Biochemist: The target is a Haloarculaceae protein, the tetrapyrrole biosynthesis glutamyl-tRNA reductase dimerisation domain-containing protein.

Target sequence: MSRNTESPVDVDEALTHIDSRGAKIRKEQLERTLSQLQADSELTADQRLAVERLSERLVDRLLAVPRASLQDAAQNADEETIETAMSLFE

Starting minibinder: PSLRERLKKEYKKIKKKVLKKLGIKHKKVYREIEKYIDDEKDKIIEMVLEELSGFSDDTVVKIVQIYVYDTILIRARPDSKMLLVIHN

Predicted starting complex, target first:
């Protein structure tokens, strides 16, 4: 059995993992925030959509640094940094 | 005080709560996480003001107190662990 790919597949897998974890974090955070605000009907449907948009923008921004660090590690073939980044986003 | 000034004050409180929750003992890692949180302040406040422009000031502050704290903590915890590995 021969192996055909090495670093590029590992980097794509790591980026996909970070994106998947970011989406899960966003969903869990949004549900928790909305639950805490629902106590006395503080949010209308339009307001809930605005909080959802804010959530997406915040997570996208906060994940930009890990994505950049991973892309830098991929350019330098730094496998330890790639594995470390993936383990921190479990 | 303006909503923006109120949010700057709330962000400072959020920063303190996050750093306390993380319990970082390594001086250099602590300062790097602190700088990251400080560097994100203006962008996060602008996003909040833009997206929540239809909310009352008190509701915006409440959302920031709960949601922004949670979001920053969830990002900062793995970052602090990665920085500890890098600096040790």
């Amino acid at each position: 059995m021969s192996r055909n790919t090495e670093s590029p597949v590992d980097v794509d897998e790591a980026l996909t993992h970070i994106d998947s974890r970011g989406a899960k974090i966003r969903k869990e955070q949004l549900e928790r925030t909305l639950s805490q605000l629902q106590a006395d009907s503080e949010l209308t449907a339009d307001q809930r959509l605005a909080v959802e948009r804010l959530s997406e923008r915040l997570v996208d921004r906060l994940l930009a640094v890990p994505r950049a660090s991973l892309q830098d590690a991929a350019q330098n073939a730094d496998e330890e940094t790639i594995e470390t980044a993936m383990s921190l986003f479990e | 005080p303006s909503l923006r000034e109120r949010l700057k004050k709330e962000y400072k409180k959020i920063k303190k709560k996050v750093l306390k929750k993380l319990g970082i003992k390594h001086k250099k890692v602590y300062r790097e996480i602190e700088k990251y949180i400080d560097d994100e302040k203006d962008k996060i406040i602008e996003m909040v003001l833009e997206e929540l422009s239809g909310f009352s000031d008190d509701t915006v502050v409440k959302i920031v107190q709960i949601y922004v704290y949670d979001t920053i903590l969830i990002r900062a915890r793995p970052d602090s662990k990665m920085l500890l590995v890098i600096h040790n």

All structures and binding outcomes here are computed predictions, not measurements.

The first candidate is R75I, in binder helix 3. The arginine touches target L62, V65 and P66 and hydrogen-bonds to the L62 backbone. Is the mutation neutral for binding?

Structural biologist: No, it's predicted to be beneficial, and it enters the working design. Isoleucine keeps only target L62, but the pose shifts and binder Y36 takes over the backbone hydrogen bond. A compact, uncharged side chain may suit this nonpolar patch better.

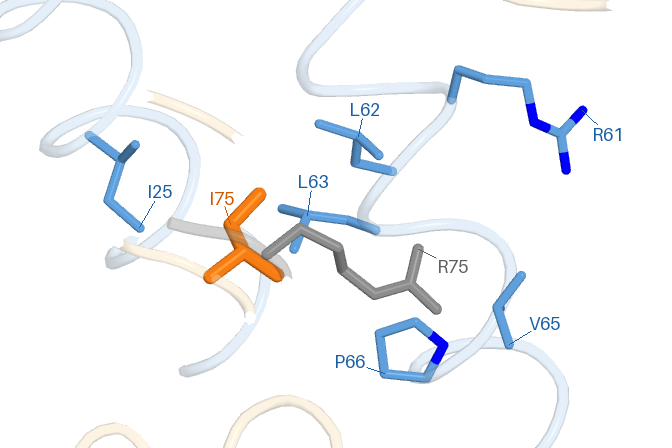
R75I, with the old side chain gray, the new one orange, and target residues including L62, V65 and P66 blue. Dashes in these pictures mark polar contacts in a single prediction; the text follows the consensus of the predictions, so the two can differ.

Biochemist: Binder I44, in helix 2, rests on target L58. What is the expected effect of I44V?

Structural biologist: Essentially none, so I44 stays. Valine still reaches target L58, suggesting that the extra carbon is dispensable.

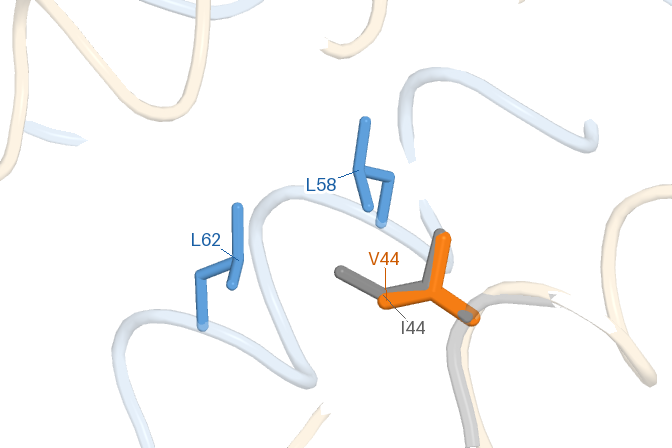
I44V beside target L58 and L62.

Biochemist: Binder K81, in helix 3, lies against target L88. Does K81R reduce binding?

Structural biologist: No, predicted binding holds, and K81 stays. Arginine also meets target L88, probably because both side chains offer a hydrocarbon stem.

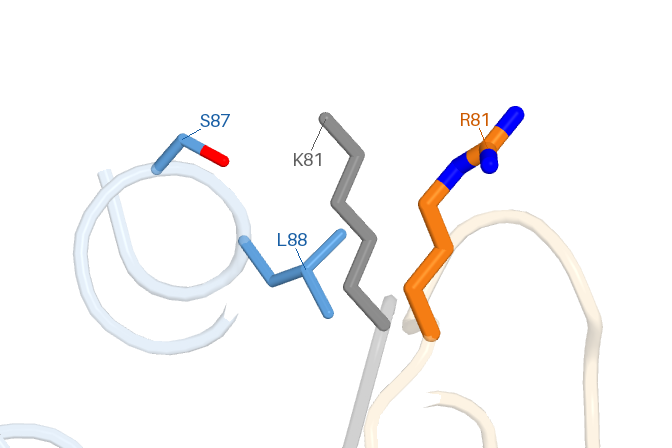
K81R beside target S87 and L88.

Biochemist: Binder M47, in helix 2, spans target L54, R57, L58 and R61. Is M47I a neutral change?

Structural biologist: Yes, neutral in the prediction, so M47 remains. The shorter, branched isoleucine keeps target R57 and R61 but misses the leucines, so reaching those from here seems unnecessary.

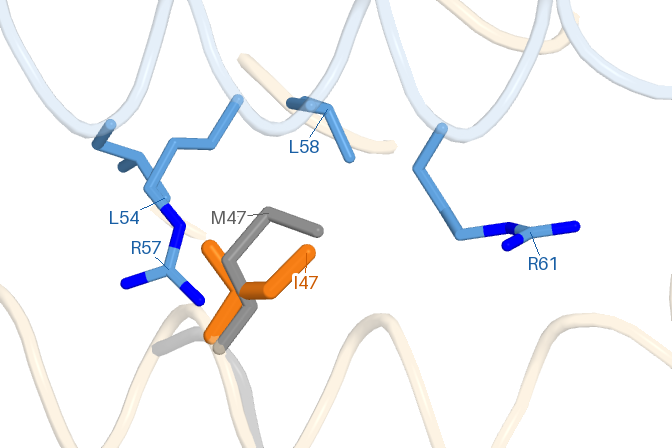
M47I with target L54, R57, L58 and R61.

Biochemist: Binder L52, in helix 2, sits against target A50 and L54. Briefly, what should L52W do to binding?

Structural biologist: It's expected to diminish binding, so L52 stays. Tryptophan finds no stable contact with the target. Its rigid double ring is probably too bulky for the place leucine occupies.

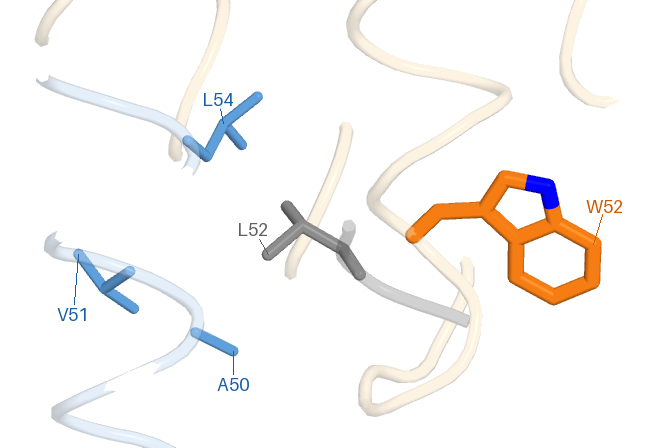
L52W near target A50, V51 and L54.

Biochemist: Binder V85, in helix 3, touches target P66, S69, T81 and A85. Does V85M weaken binding?

Structural biologist: No, modelled binding is about the same, and V85 remains. Methionine meets target E80 and T84 instead, while neighbouring contacts rearrange in what looks like an even trade.

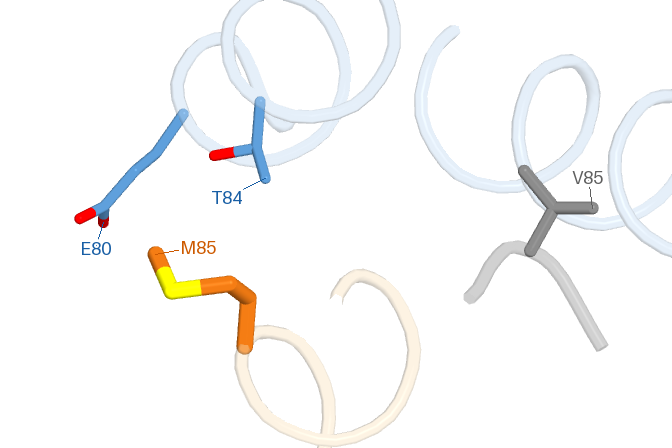
V85M near target E80 and T84, with the old binder laid onto the new pose.

Biochemist: Binder D70, in helix 3, only grazes target Q29 and R32. Is D70G neutral as far as binding goes?

Structural biologist: No, it's computed to help, and the working design takes it. Glycine also makes little contact with those residues, but the backbone of binder I66 gains a hydrogen bond to target R32. Removing the side chain may give that arginine access.

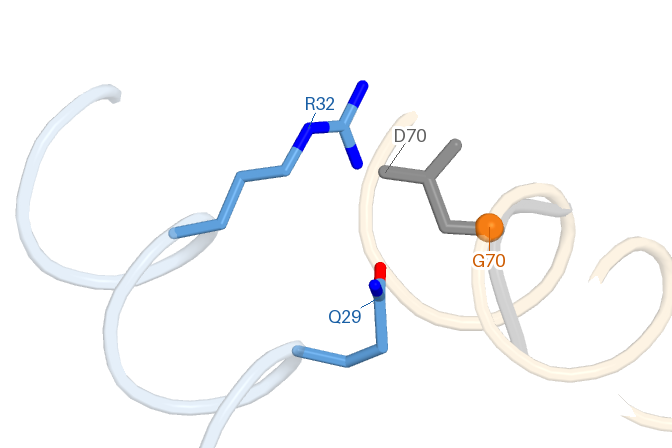
D70G beside target Q29 and R32.

Biochemist: Binder F55, in the loop between helices 2 and 3, leans on target Q47 and V51. What effect is expected from F55H?

Structural biologist: Weaker predicted binding, so F55 stays. Histidine touches target D46, Q47 and A50 but leaves V51, and binder L52 loses target V51 and L54. The more polar ring probably loosens this hydrophobic cluster.

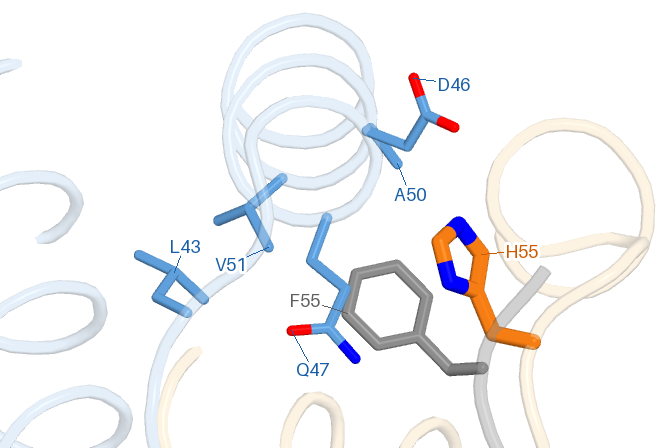
F55H among target L43, D46, Q47, A50 and V51.

Biochemist: Binder I86, late in helix 3, contacts target V65. Does I86A reduce binding?

Structural biologist: No, binding is predicted to hold, though the working design keeps I86. Alanine has no persistent target contact, which suggests that the original one contributes little.

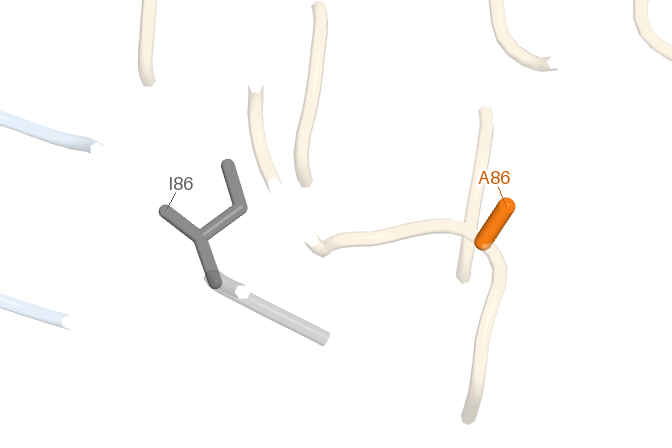
I86A, with the old binder laid onto the new pose and no target residue close enough to draw.

Biochemist: Binder M82, in helix 3, reaches target I18, R21 and L63. Is M82G neutral?

Structural biologist: No, it's predicted to be detrimental, so M82 stays. Glycine loses those contacts, and the hydrogen bond between binder I66 and target R32 disappears. Lost packing is the likely cost, perhaps along with a more flexible helix.

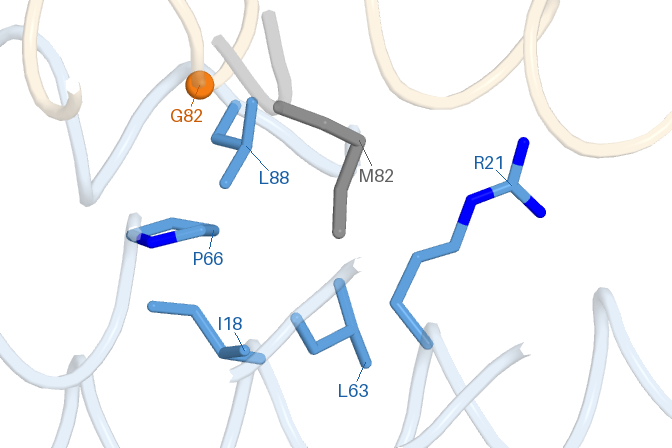
M82G with target I18, R21, L63, P66 and L88.

Biochemist: Binder L84, in helix 3, rests against target T84. In short, what should L84M do?

Structural biologist: It's expected to leave binding unchanged, and L84 remains. Methionine only brushes target T84, so this position seems peripheral.

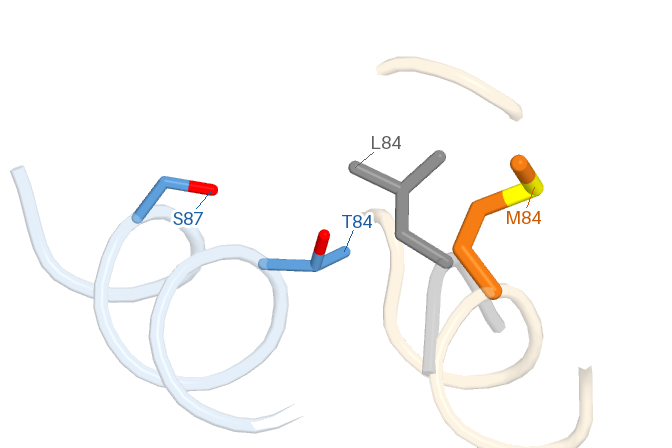
L84M beside target T84 and S87.

Biochemist: The binder's terminal residue, N88, lightly touches target T81. Does N88T lower binding?

Structural biologist: No, computed binding holds, and N88 stays. Threonine skims target E80, T81 and T84, probably too loosely to matter.

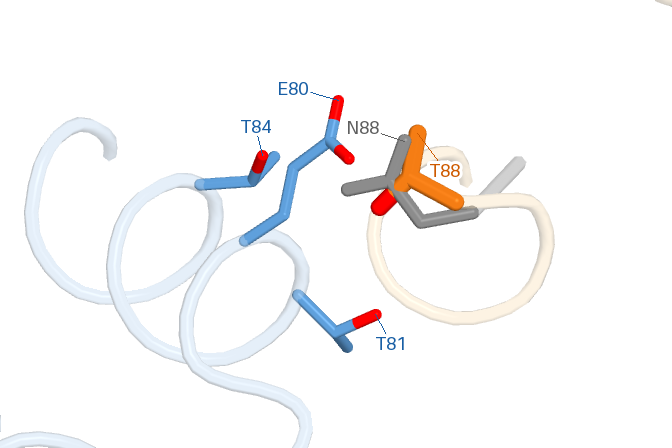
N88T near target E80, T81 and T84.

Biochemist: Binder Y67, in helix 3, contacts target Q29, L30, T33, S55 and L58, and hydrogen-bonds to the S55 backbone. Is Y67L a neutral mutation?

Structural biologist: No, it improves predicted binding and joins the working design. Leucine sits against target Q29, T33, L54 and S55. A smaller aliphatic side chain may fit between these target helices well enough to outweigh the lost hydrogen bond.

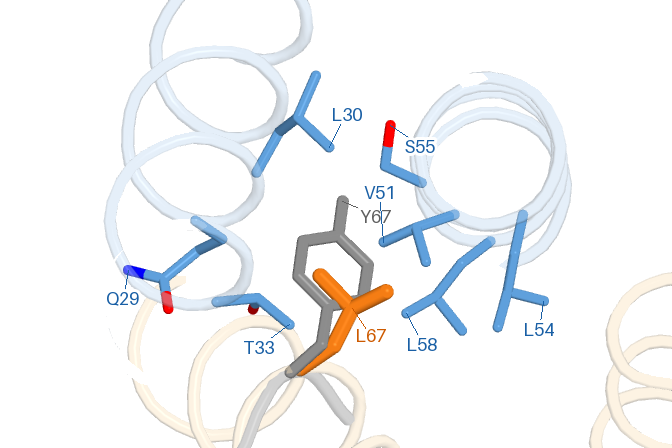
Y67L among target Q29, L30, T33, L54, S55 and L58.

Biochemist: Binder K81 still lies against target L88. What is the expected effect of K81V?

Structural biologist: No appreciable effect, so lysine remains. Valine meets target P66 and F89, while binder M82 and V85 lose some packing. With arginine also tolerated, neither charge nor length seems decisive here.

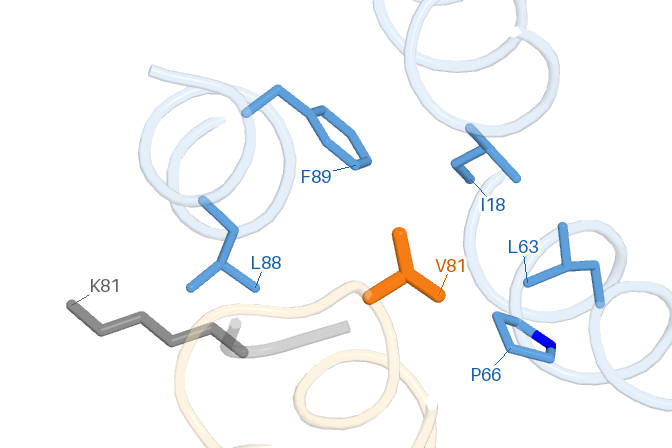
K81V near target P66, L88 and F89, with the old binder laid onto the new pose.

Biochemist: Binder M47 now touches just target R57 and R61. Does M47E reduce binding?

Structural biologist: No, it holds in the model, and M47 stays. Glutamate touches both arginines and forms a salt bridge with target R61. The cost of drawing charged groups out of water may cancel that gain.

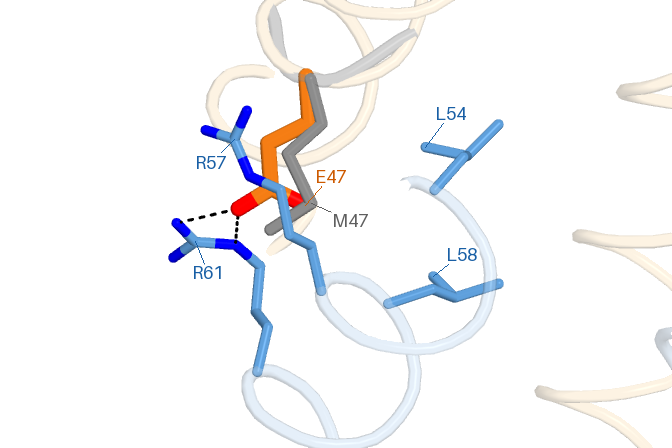
M47E with target L54, R57, L58 and R61.

Biochemist: Binder E40, in helix 2, lies against target R61 and L62 and forms a salt bridge with that arginine. Is E40W neutral?

Structural biologist: Yes, it's predicted to be neutral, and E40 remains. Tryptophan keeps only target L62, which binder Y36 no longer contacts. The contacts don't explain why these losses are tolerated.

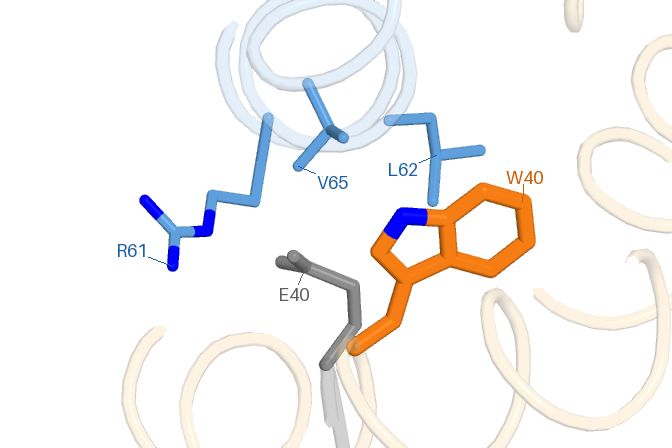
E40W beside target R61, L62 and V65.

Biochemist: In binder helix 3, T71 touches target L58, while binder D79 has no stable target contact. What should T71L/D79F do to binding?

Structural biologist: The pair is expected to enhance binding, and both enter the working design. Leucine reaches target I25, Q29, L58 and V59, and phenylalanine covers target V65 and P66. Replacing polar groups with hydrophobic ones probably buries more nonpolar surface, but neither mutation can be credited separately.

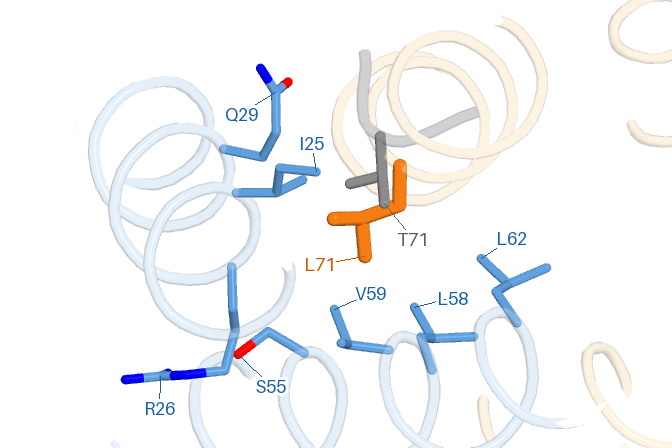
T71L among target I25, Q29, L58, V59 and L62.

Biochemist: Binder E40 now makes only its salt bridge to target R61. Does E40H weaken binding?

Structural biologist: No, predicted binding holds, so E40 stays. Histidine hydrogen-bonds to target R61 and rests against it and L62. As with tryptophan, the salt bridge appears replaceable.

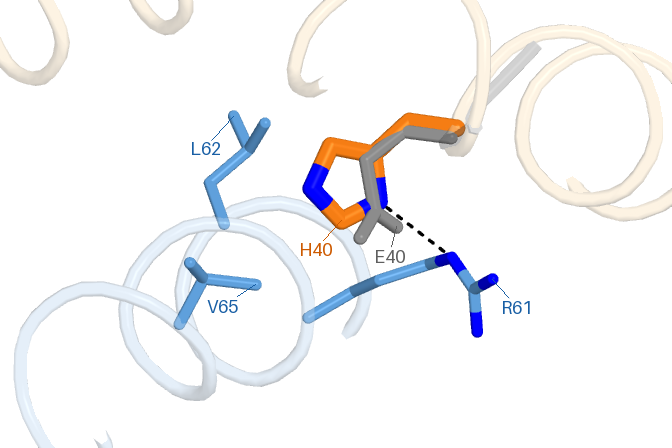
E40H beside target R61, L62 and V65.

Biochemist: Which candidate is best overall?

Structural biologist: The one carrying Y67L/D70G/T71L/R75I/D79F. Its predicted binding is far better than the starting design's, and its interface is modelled with confidence.

Its sequence is: PSLRERLKKEYKKIKKKVLKKLGIKHKKVYREIEKYIDDEKDKIIEMVLEELSGFSDDTVVKIVQILVYGLILIIARPFSKMLLVIHN

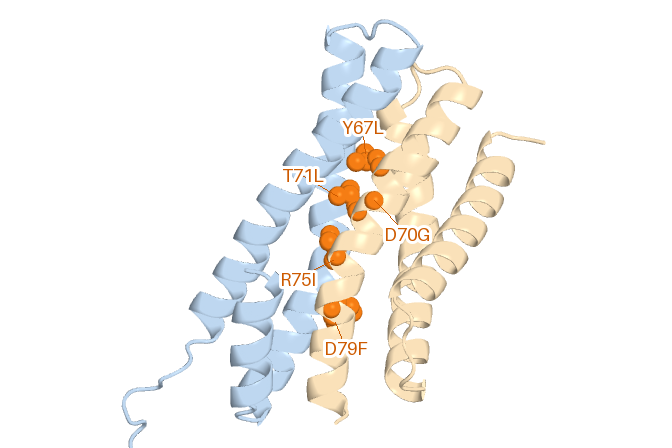
The whole final complex, with the target pale blue, the binder pale orange, and side chains that differ from the start as orange spheres.

Biochemist: What does this target want from a binder?

Structural biologist: The predictions favor a hydrophobic face on binder helix 3. Aliphatic side chains at 67, 71 and 75 follow the target surface lined by I25, L54, L58, V59 and L62. Binder F79, assessed only together with L71, extends that face over target V65 and P66. Glycine is preferred to aspartate at binder position 70, where the side chain does little, but methionine is preferred to glycine at 82, where it provides packing. Toward the other end of the interface, the predictions favor keeping binder L52 and F55 around target V51.

Binder helix 2 adds Y36 against target L62, and salt bridges from binder E50 and E51 to target R57, although no candidate tests those positions. Binder positions 40, 44, 47, 81, 84, 85, 86 and 88 accept the substitutions tried without predicted gain, even when a salt bridge is added. The changes to avoid, by these predictions, are bulky tryptophan at 52, polar histidine at 55 and loss of the side chain at 82.